# Substitutions in a minibinder against a bacterial DUF4411 family protein

The target is a DUF4411 family protein from bacteria.

Target sequence: MNPTSNYLIDSDVLITAKNRYYAFSICPGFWKSVLDHHSRGHLHSIDRVRQELLKGRRDDDLVQWVGQSVPADFFLPSDGGEVIAAYEKVISWVNRHKQYREEAKAKFASDADGWVVAHGMATGKTVVTLEQSSPKSHTAIKLPDVCHAFSVPCDNTFAMLHRLGVQYHYSR

Starting minibinder sequence: SRAARKREQLRIILVSALVDFAPAMFRYAYRELRRFYIEELGLSPRAARRAVREYAREARRLRRERAR

Folding the sequences together gives this model.
């Protein structure tokens, strides 16, 4: 299996899929293909992303899918020594980075992004996000920019689907 | 355990913020760790403050070592 075919998806990928690109009522195939490629070893997320997703309403279809349809091992745990050591490096890098305002640093620490980067560093998986790079920003620490700083490969959802060879077909 | 993983995350953030002098991240981590001790572990507010101070002492030690 090629490392470029081994993906780690963030919360934004699933949230924008539910809300914009691949709503459950319009494209159930997207959600099936995520589980299928996970079963083939190509696709994971992390425990911190699961925690973020489950903050939604209990009757939300994404919340139900996470709780009812997704296997437990889809969400990698963040308790391994390599992942913890990588996370320490990411947080230290953020705290030392003079470009960013202090509030941006606190916001970064409050979400899962640092852990996503840490998992990418420890596992060699390609991080998948729809966040846009903003390397000169003082107020927002963007996931692609952090991945770049740590030489973690980073792609968007559409590049991932293309490389996985996923096709969705219309059916009446 | 989930509780142990949450405490470890907040400890890492708190210690790094003290070592690298990041006041906003420190305030975030302090509030969340204190809240965790009170709400998840049932400590009194006084005991929670003491527990967080223990992590701060470790961070000050690390900062002094780096300054040499």
């Amino acid at each position: 299996m090629n490392p470029t075919s081994n993906y780690l998806i963030d919360s934004d990928v699933l949230i924008t899929a539910k809300n914009r690109y691949y709503a459950f009522s319009i494209c159930p195939g997207f959600w099936k293909s995520v589980l299928d490629h996970h079963s083939r070893g190509h696709l994971h997320s992390i425990d911190r992303v699961r925690q973020e997703l489950l903050k939604g309403r209990r009757d939300d279809d994404l919340v139900q899918w996470v709780g009812q349809s997704v296997p437990a091992d889809f969400f990698l745990p963040s308790d391994g020594g390599e992942v913890i050591a990588a996370y320490e490096k990411v947080i230290s890098w953020v705290n030392r980075h003079k470009q960013y305002r202090e509030e941006a640093k606190a916001k970064f620490a409050s979400d899962a992004d640092g852990w996503v980067v840490a998992h990418g560093m420890a596992t060699g998986k390609t991080v998948v996000t729809l966040e846009q790079s903003s390397p000169k920003s003082h107020t927002a620490i963007k996931l692609p920019d952090v991945c770049h700083a740590f030489s973690v490969p980073c792609d968007n959802t559409f590049a991932m689907l293309h490389r996985l060879g996923v096709q969705y077909h219309y059916s009446r | 355990s989930r509780a142990a993983r949450k405490r470890e995350q907040l400890r890492i953030i708190l210690v790094s913020a003290l070592v690298d002098f990041a006041p906003a991240m420190f305030r975030y981590a302090y509030r969340e760790l204190r809240r965790f001790y009170i709400e998840e572990l049932g400590l009194s507010p006084r005991a929670a403050r003491r527990a967080v101070r223990e992590y701060a002492r470790e961070a000050r030690r690390l900062r002094r070592e780096r300054a040499r």

All structures and binding outcomes described here are computational predictions, and none comes from an experiment.

## Variant 1: I13T

The starting design is the first baseline, and a variant replaces the baseline only by improving on it. Ile13, in the binder's first helix, rests against target Ala109. Substituting threonine is predicted to impair binding severely. The variant has no reliable placement on the target, possibly because a shorter, more polar side chain covers the alanine methyl group poorly.

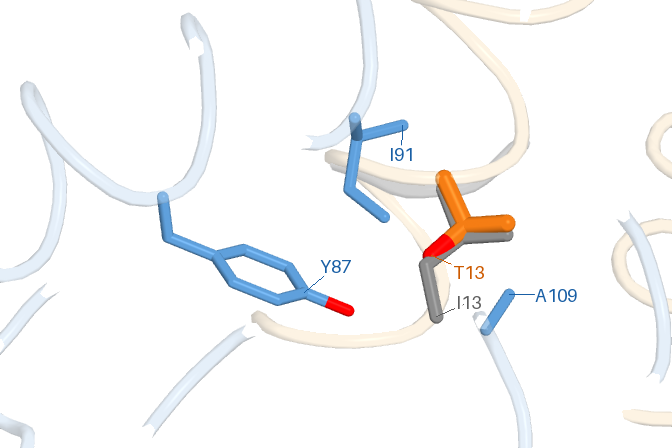
I13T beside target Tyr87, Ile91 and Ala109, with the old side chain gray, the new one orange and target residues blue. Here and below, any dashes link polar atoms that lie close in one sampled model; a bond that most other predictions lack is treated as absent in the text.

## Variant 2: A22L+A24F

Binder Ala22, in the loop after the first helix, touches target Asn95, while Ala24 in the second helix touches target Glu102. Enlarging both is expected to reduce affinity sharply. No dependable pose emerges. The turn may lie too close to the target to accept this bulk, although either substitution could be responsible.

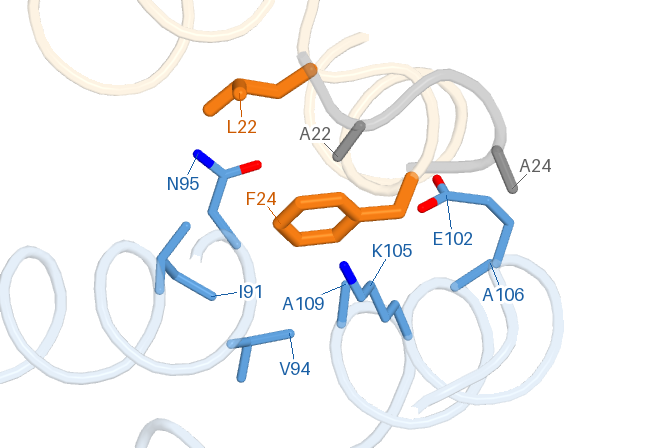
A22L and A24F with target residues including Asn95, Glu102 and Lys105.

## Variant 3: P23Y+R66E

Pro23 opens the binder's second helix and contacts target Glu102. Arg66, in the third helix, lies near the similarly charged target Arg96. The pair is predicted to be highly deleterious, and the binding mode becomes uncertain. Glutamate should in principle relieve the repulsion, so suspicion falls on losing a proline that may shape the turn, but the two effects are not separated.

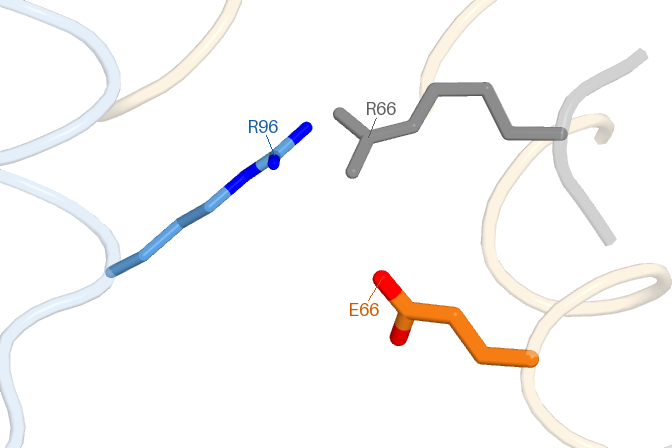
R66E near target Arg96, with the variant superimposed on the baseline pose.

## Variant 4: M25Q

From the binder's second helix, Met25 reaches target Ile91, Asn95, Lys105 and Ala109. Glutamine here is predicted to diminish binding greatly, leaving no well-defined complex. The two side chains are similar in length, which points to polarity as the cause: an amide is costly to bury against isoleucine, alanine and the hydrocarbon stem of lysine.

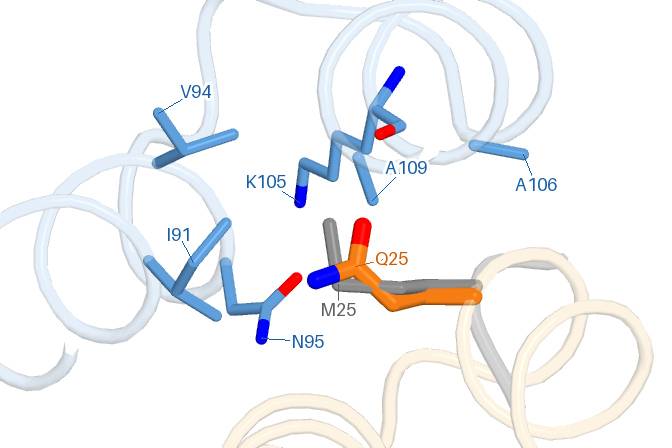
M25Q among target residues including Ile91, Asn95, Lys105 and Ala109.

## Variant 5: Y28H

Tyr28, a turn further along the same binder helix, lies against target Ala109 and Ser110. Histidine is predicted to be very harmful. Its contacts cannot be assigned with confidence, but a smaller, more polar ring plausibly covers these short target side chains less well.

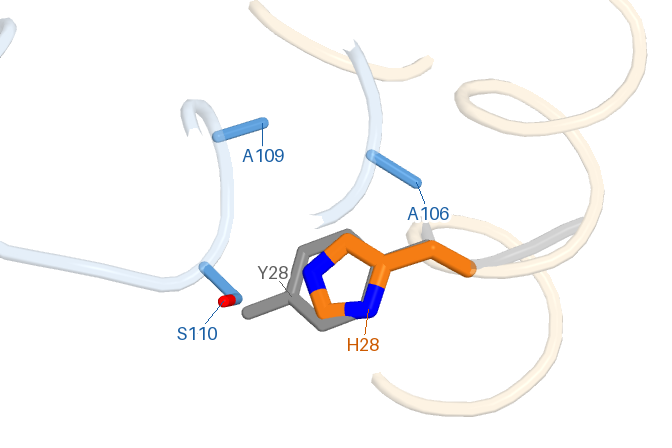
Y28H beside target Ala106, Ala109 and Ser110.

## Variant 6: R5K+I13F

In the binder's first helix, Arg5 sits near the positive charge of target Arg48, and Ile13 contacts target Ala109. A large loss of affinity is expected from this pair, for which no trustworthy pose is found. Lysine retains the unfavorable charge, and phenylalanine may be too large for the space at position 13. Neither is tested alone.

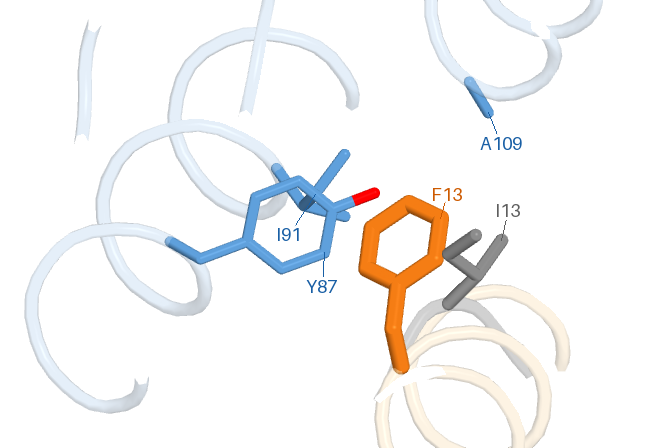
I13F superimposed on the baseline pose, with target Tyr87, Ile91 and Ala109.

## Variant 7: I12L+S16P

Binder Ile12 leans on target Tyr87 and Glu88, and Ser16, one helical turn later, hydrogen-bonds to target Asn95. Together the substitutions are predicted to impair binding drastically, and the interface is unresolved. Proline is the likelier cause, since it lacks the backbone NH needed within a helix, though leucine may also fit differently. The starting design remains the baseline.

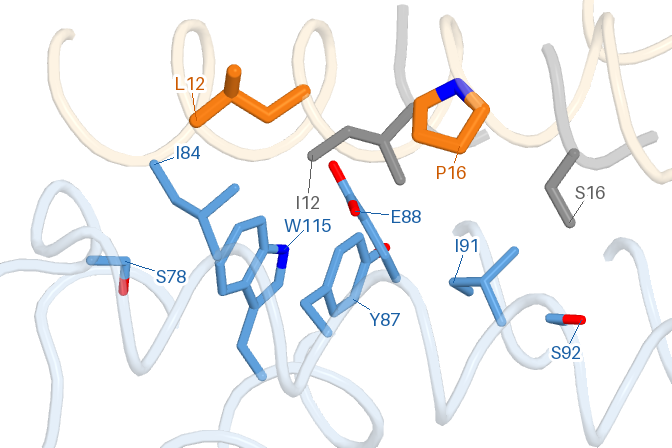
I12L and S16P superimposed on the baseline pose, with target residues including Tyr87, Glu88, Ile91 and Ser92.

## Variant 8: A3L+R5F

Near the start of the binder's first helix, Ala3 has no persistent target contact, and Arg5 faces the like charge of target Arg48. This combination is predicted to improve binding and becomes the baseline. Leu3 also stays clear of the target, whereas Phe5 settles against target Ser78 and Asp79. Exchanging repulsion for aromatic packing is a plausible explanation, although leucine could contribute indirectly.

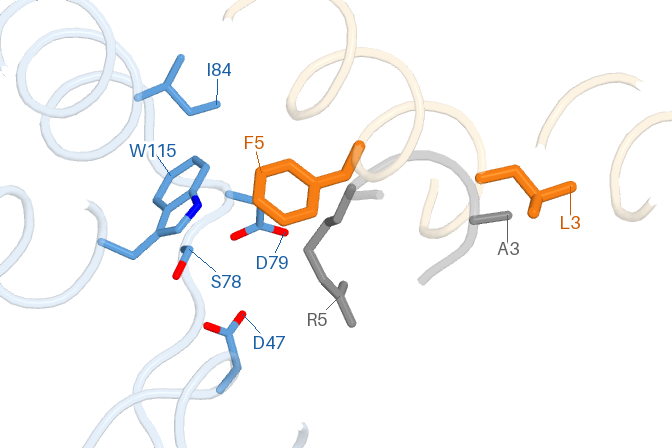
A3L and R5F with target residues including Asp47, Ser78 and Asp79.

## Variant 9: F5R+A24G

Binder Phe5, which contacts target Ser78 and Asp79, reverts to arginine, while Ala24, against target Glu102, loses its methyl group. The result is expected to reduce affinity, so the baseline stands.

Arg5 forms a salt bridge with target Asp47 but again approaches Arg48, and Gly24 makes a backbone hydrogen bond with target Glu102. Binder Gln9 gains contact with target Tyr87 and a hydrogen bond to the Ala109 backbone, and binder Tyr28 reaches target Ala106. These gains may fail to offset the lost ring and renewed repulsion, although glycine's share is unknown.

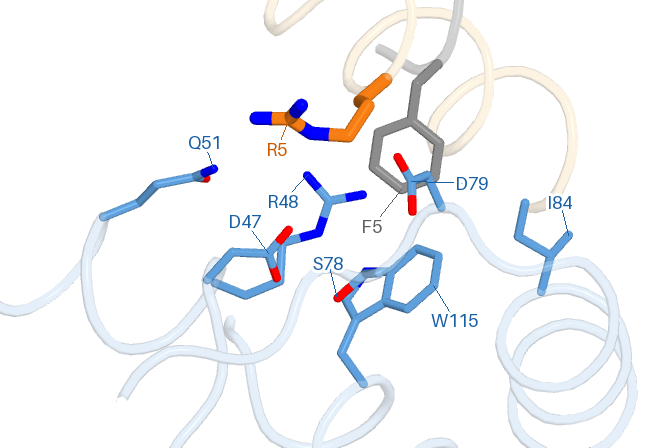
F5R with target residues including Asp47, Arg48, Ser78 and Asp79.

## Variant 10: F5R+S16T

The reversion of binder Phe5, which lies on target Ser78 and Asp79, is now paired with threonine in place of Ser16, the hydrogen-bond partner of target Asn95. Binding is predicted to diminish steeply, with no convincing pose. Arginine is common to this variant and the previous one, making it a suspect, but threonine's own effect cannot be read from the pair.

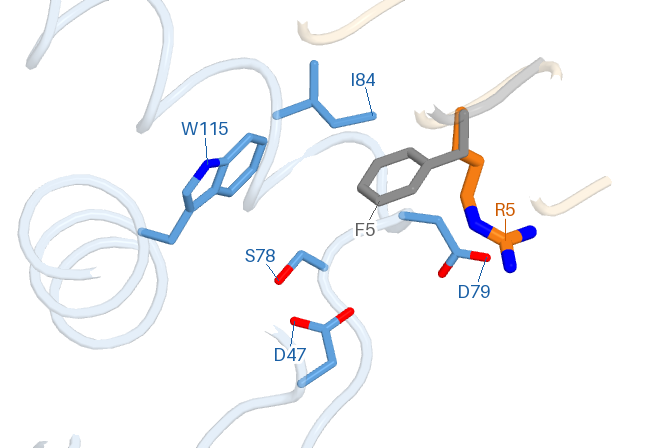
F5R superimposed on the baseline pose, with target residues including Asp47, Ser78 and Asp79.

## Variant 11: F5Y+S16D

Binder Phe5 gains a hydroxyl at its contact with target Ser78 and Asp79, and Ser16, bonded to target Asn95, becomes acidic. These substitutions are predicted to be strongly deleterious, and the binder's position is left in doubt. Aspartate is a poor helix former and would bring negative charge near target Glu88. The tyrosine hydroxyl could impose a separate cost.

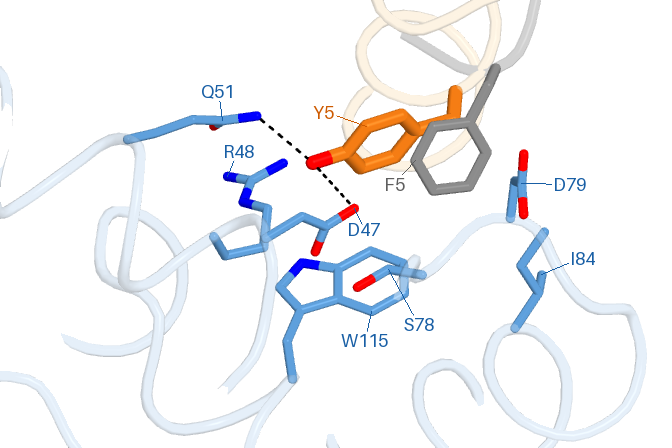
F5Y with target residues including Asp47, Arg48, Ser78 and Asp79.

## Variant 12: I12F+F21W

Binder Ile12 contacts target Tyr87 and Glu88, while Phe21 in the loop makes no lasting contact with the target. Enlarging both is expected to reduce affinity substantially. The complex cannot be modelled with confidence. A ring at position 12 may crowd the target helix, or tryptophan may disturb the binder's own fold.

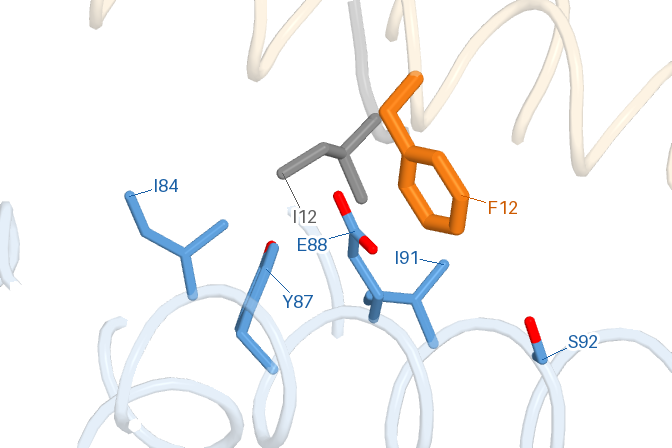
I12F beside target residues including Ile84, Tyr87, Glu88 and Ile91.

## Variant 13: I12T+P23E

Binder Ile12, against target Tyr87 and Glu88, and Pro23, against target Glu102, both become polar. The predicted effect is very harmful, with no settled binding mode. Threonine offers less nonpolar surface to the target's tyrosine ring, and glutamate both removes the proline and places a like charge near Glu102. Either could account for the loss.

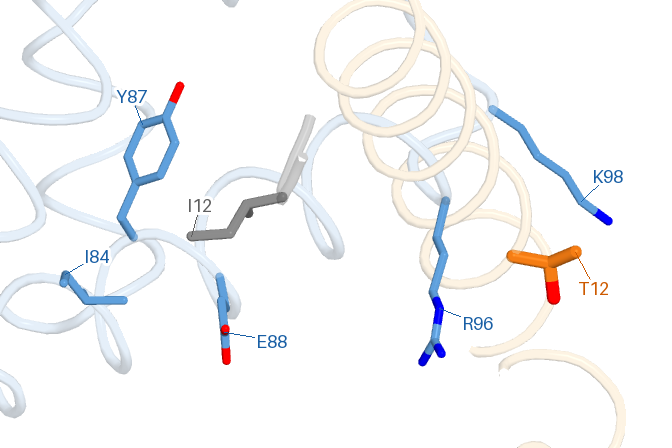
I12T superimposed on the baseline pose, with target residues including Ile84, Tyr87 and Glu88.

## Variant 14: A17G

Ala17, late in the binder's first helix, only grazes target Asn95. Glycine is predicted to impair binding severely and yields no reliable pose. So marginal a contact does not explain the result. Greater flexibility in the middle of a binding helix might.

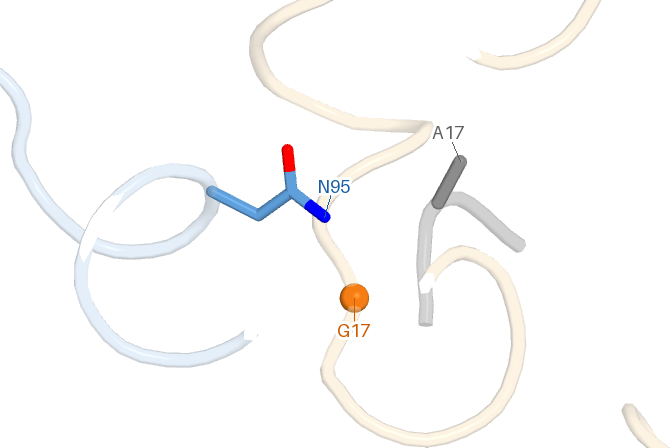
A17G superimposed on the baseline pose, with target Asn95.

## Variant 15: I13T

This substitution now falls on the A3L+R5F baseline, where binder Ile13 contacts target Tyr87 as well as Ala109. It is predicted to be deleterious, though less drastically than in the starting design. Thr13 only brushes target Tyr87, Ile91 and Ala109, supporting the inference that isoleucine fills a nonpolar space that threonine cannot.

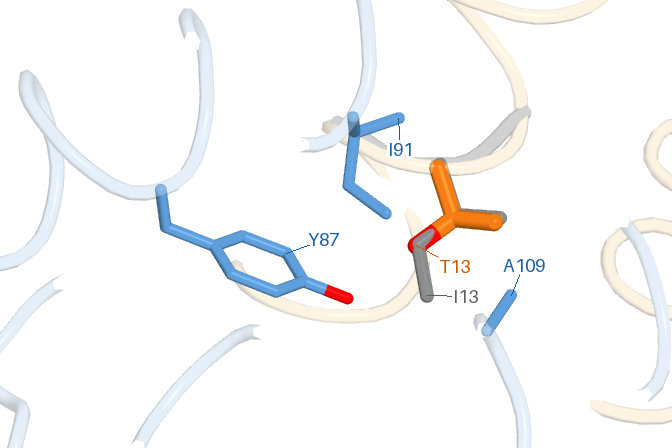
I13T with target Tyr87, Ile91 and Ala109.

## Variant 16: E8K+Y28I

Glu8, in the binder's first helix, is close to the like charge of target Glu88, and binder Tyr28 covers target Ala109 and Ser110. This pair is expected to reduce affinity greatly, and its placement is uncertain. The charge reversal looks favorable in principle, so losing the broad tyrosine ring is the more plausible cause. That reading agrees with Y28H, but lysine is not cleared.

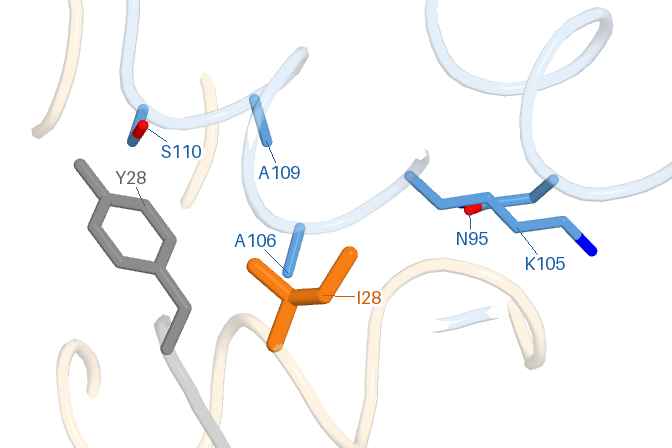
Y28I superimposed on the baseline pose, with target residues including Ala106, Ala109 and Ser110.

## Variant 17: F5L+M25R

Binder Phe5 rests on target Ser78 and Asp79, and Met25 nestles among target Ile91, Asn95, Lys105 and Ala109. A large drop in affinity is predicted, with no credible pose. Arginine would put a positive charge into a largely nonpolar site beside Lys105, in keeping with the poor tolerance of glutamine there. Losing the ring at position 5 may add to the cost. The baseline is still A3L+R5F.

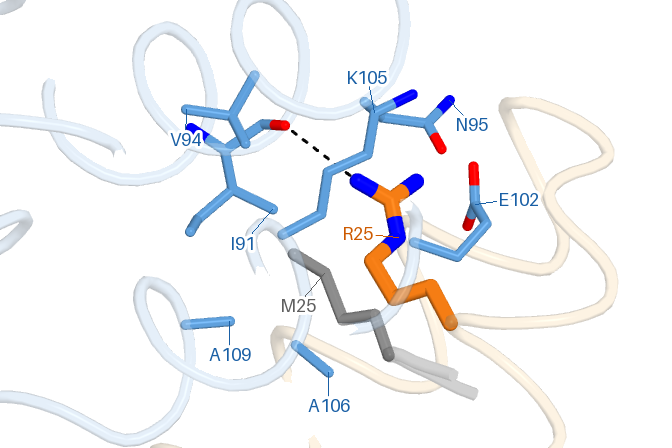
M25R among target residues including Ile91, Asn95, Lys105 and Ala109.

## Variant 18: S16T+A24G

Binder Ser16 hydrogen-bonds to target Asn95, and Ala24 contacts target Glu102. Replacing both while keeping Phe5 is predicted to boost binding greatly, and this variant becomes the baseline.

Thr16 trades the hydrogen bond for packing against target Ile91 and Ser92, while Gly24 makes only faint contact with Glu102. Binder Phe5 leaves target Ser78 and gains a backbone hydrogen bond with Arg48. Binder Gln9 hydrogen-bonds to target Trp115, and Ile13 reaches target Ile91. Binder Pro23 and Tyr28 lose their contacts with target Glu102 and Ala109, respectively.

These dispersed changes suggest that the binder reseats itself. Each substitution was earlier part of a predicted loss alongside F5R, so they may need Phe5, each other, or both.

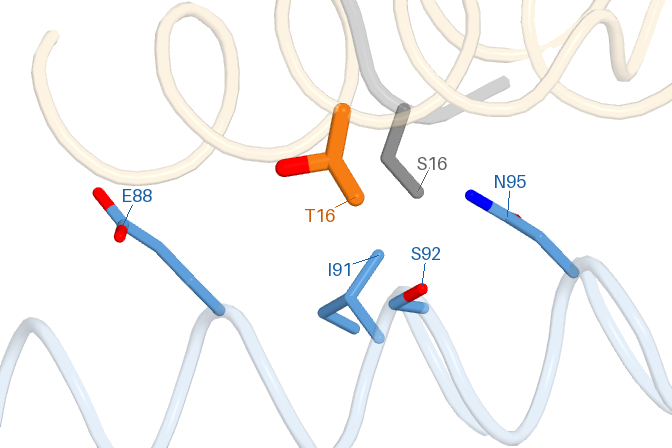
S16T with target Glu88, Ile91, Ser92 and Asn95.

## Variant 19: T16Y

Binder Thr16 lies against target Ile91 and Ser92. Tyrosine in its place is expected to enhance affinity and is carried forward. Tyr16 both packs against and hydrogen-bonds to target Glu88, and makes a backbone hydrogen bond with target Asn95. Binder Ile13 loses contact with target Ile91, as does Met25 with target Asn95. The gain probably reflects tyrosine's reach, with a ring that covers the glutamate side chain and a hydroxyl that can donate to its carboxylate.

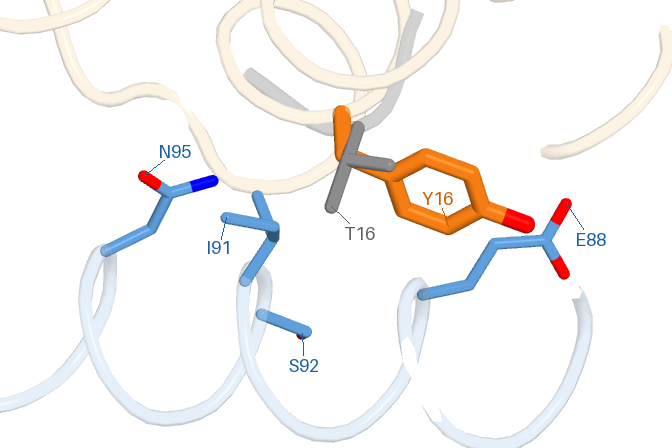
T16Y with target Glu88, Ile91, Ser92 and Asn95.

## The final design and the target's preferences

The best design overall carries A3L+R5F+S16Y+A24G. It has a confidently modelled interface and is predicted to bind far better than the starting design.

Final sequence: SRLAFKREQLRIILVYALVDFAPGMFRYAYRELRRFYIEELGLSPRAARRAVREYAREARRLRRERAR

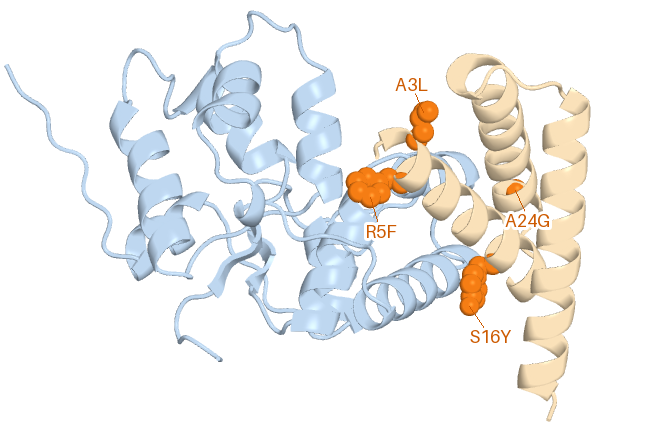
The final complex, with the target pale blue, the binder pale orange and side chains that differ from the start as orange spheres.

The predictions favor an interface carried mainly by the binder's first helix. Position 5 does best with phenylalanine, which ends up against target Asp47, Arg48 and Gln51. Isoleucine suits position 12, against target Tyr87, Glu88 and Trp115, and position 13, against Ala109, although position 12 was changed only in pairs. At position 16, tyrosine is favored for combining packing with a hydrogen bond to target Glu88.

Two polar binder residues support the modelled interface but were never varied. Gln9 hydrogen-bonds to target Trp115 and the Ala109 backbone, while Asp20 hydrogen-bonds to target Ser92 and Asn95 and forms a salt bridge with Arg96. Beyond the first helix, the predictions favor small residues at binder positions 22 and 24, a flexible nonpolar methionine at 25 against target Lys105, and a broad tyrosine ring at 28 against target Ala106.

The clearest predicted liabilities, from single substitutions, are threonine at binder position 13, glycine at 17, glutamine at 25 and histidine at 28. Paired substitutions argue more tentatively against positive charge at 5 or 25, proline or aspartate at 16, and replacing Pro23. The modelled charge reversals at 8 and 66 did not make up for their accompanying substitutions, so a better charge match appears no safe trade for the side chains that pack against this target.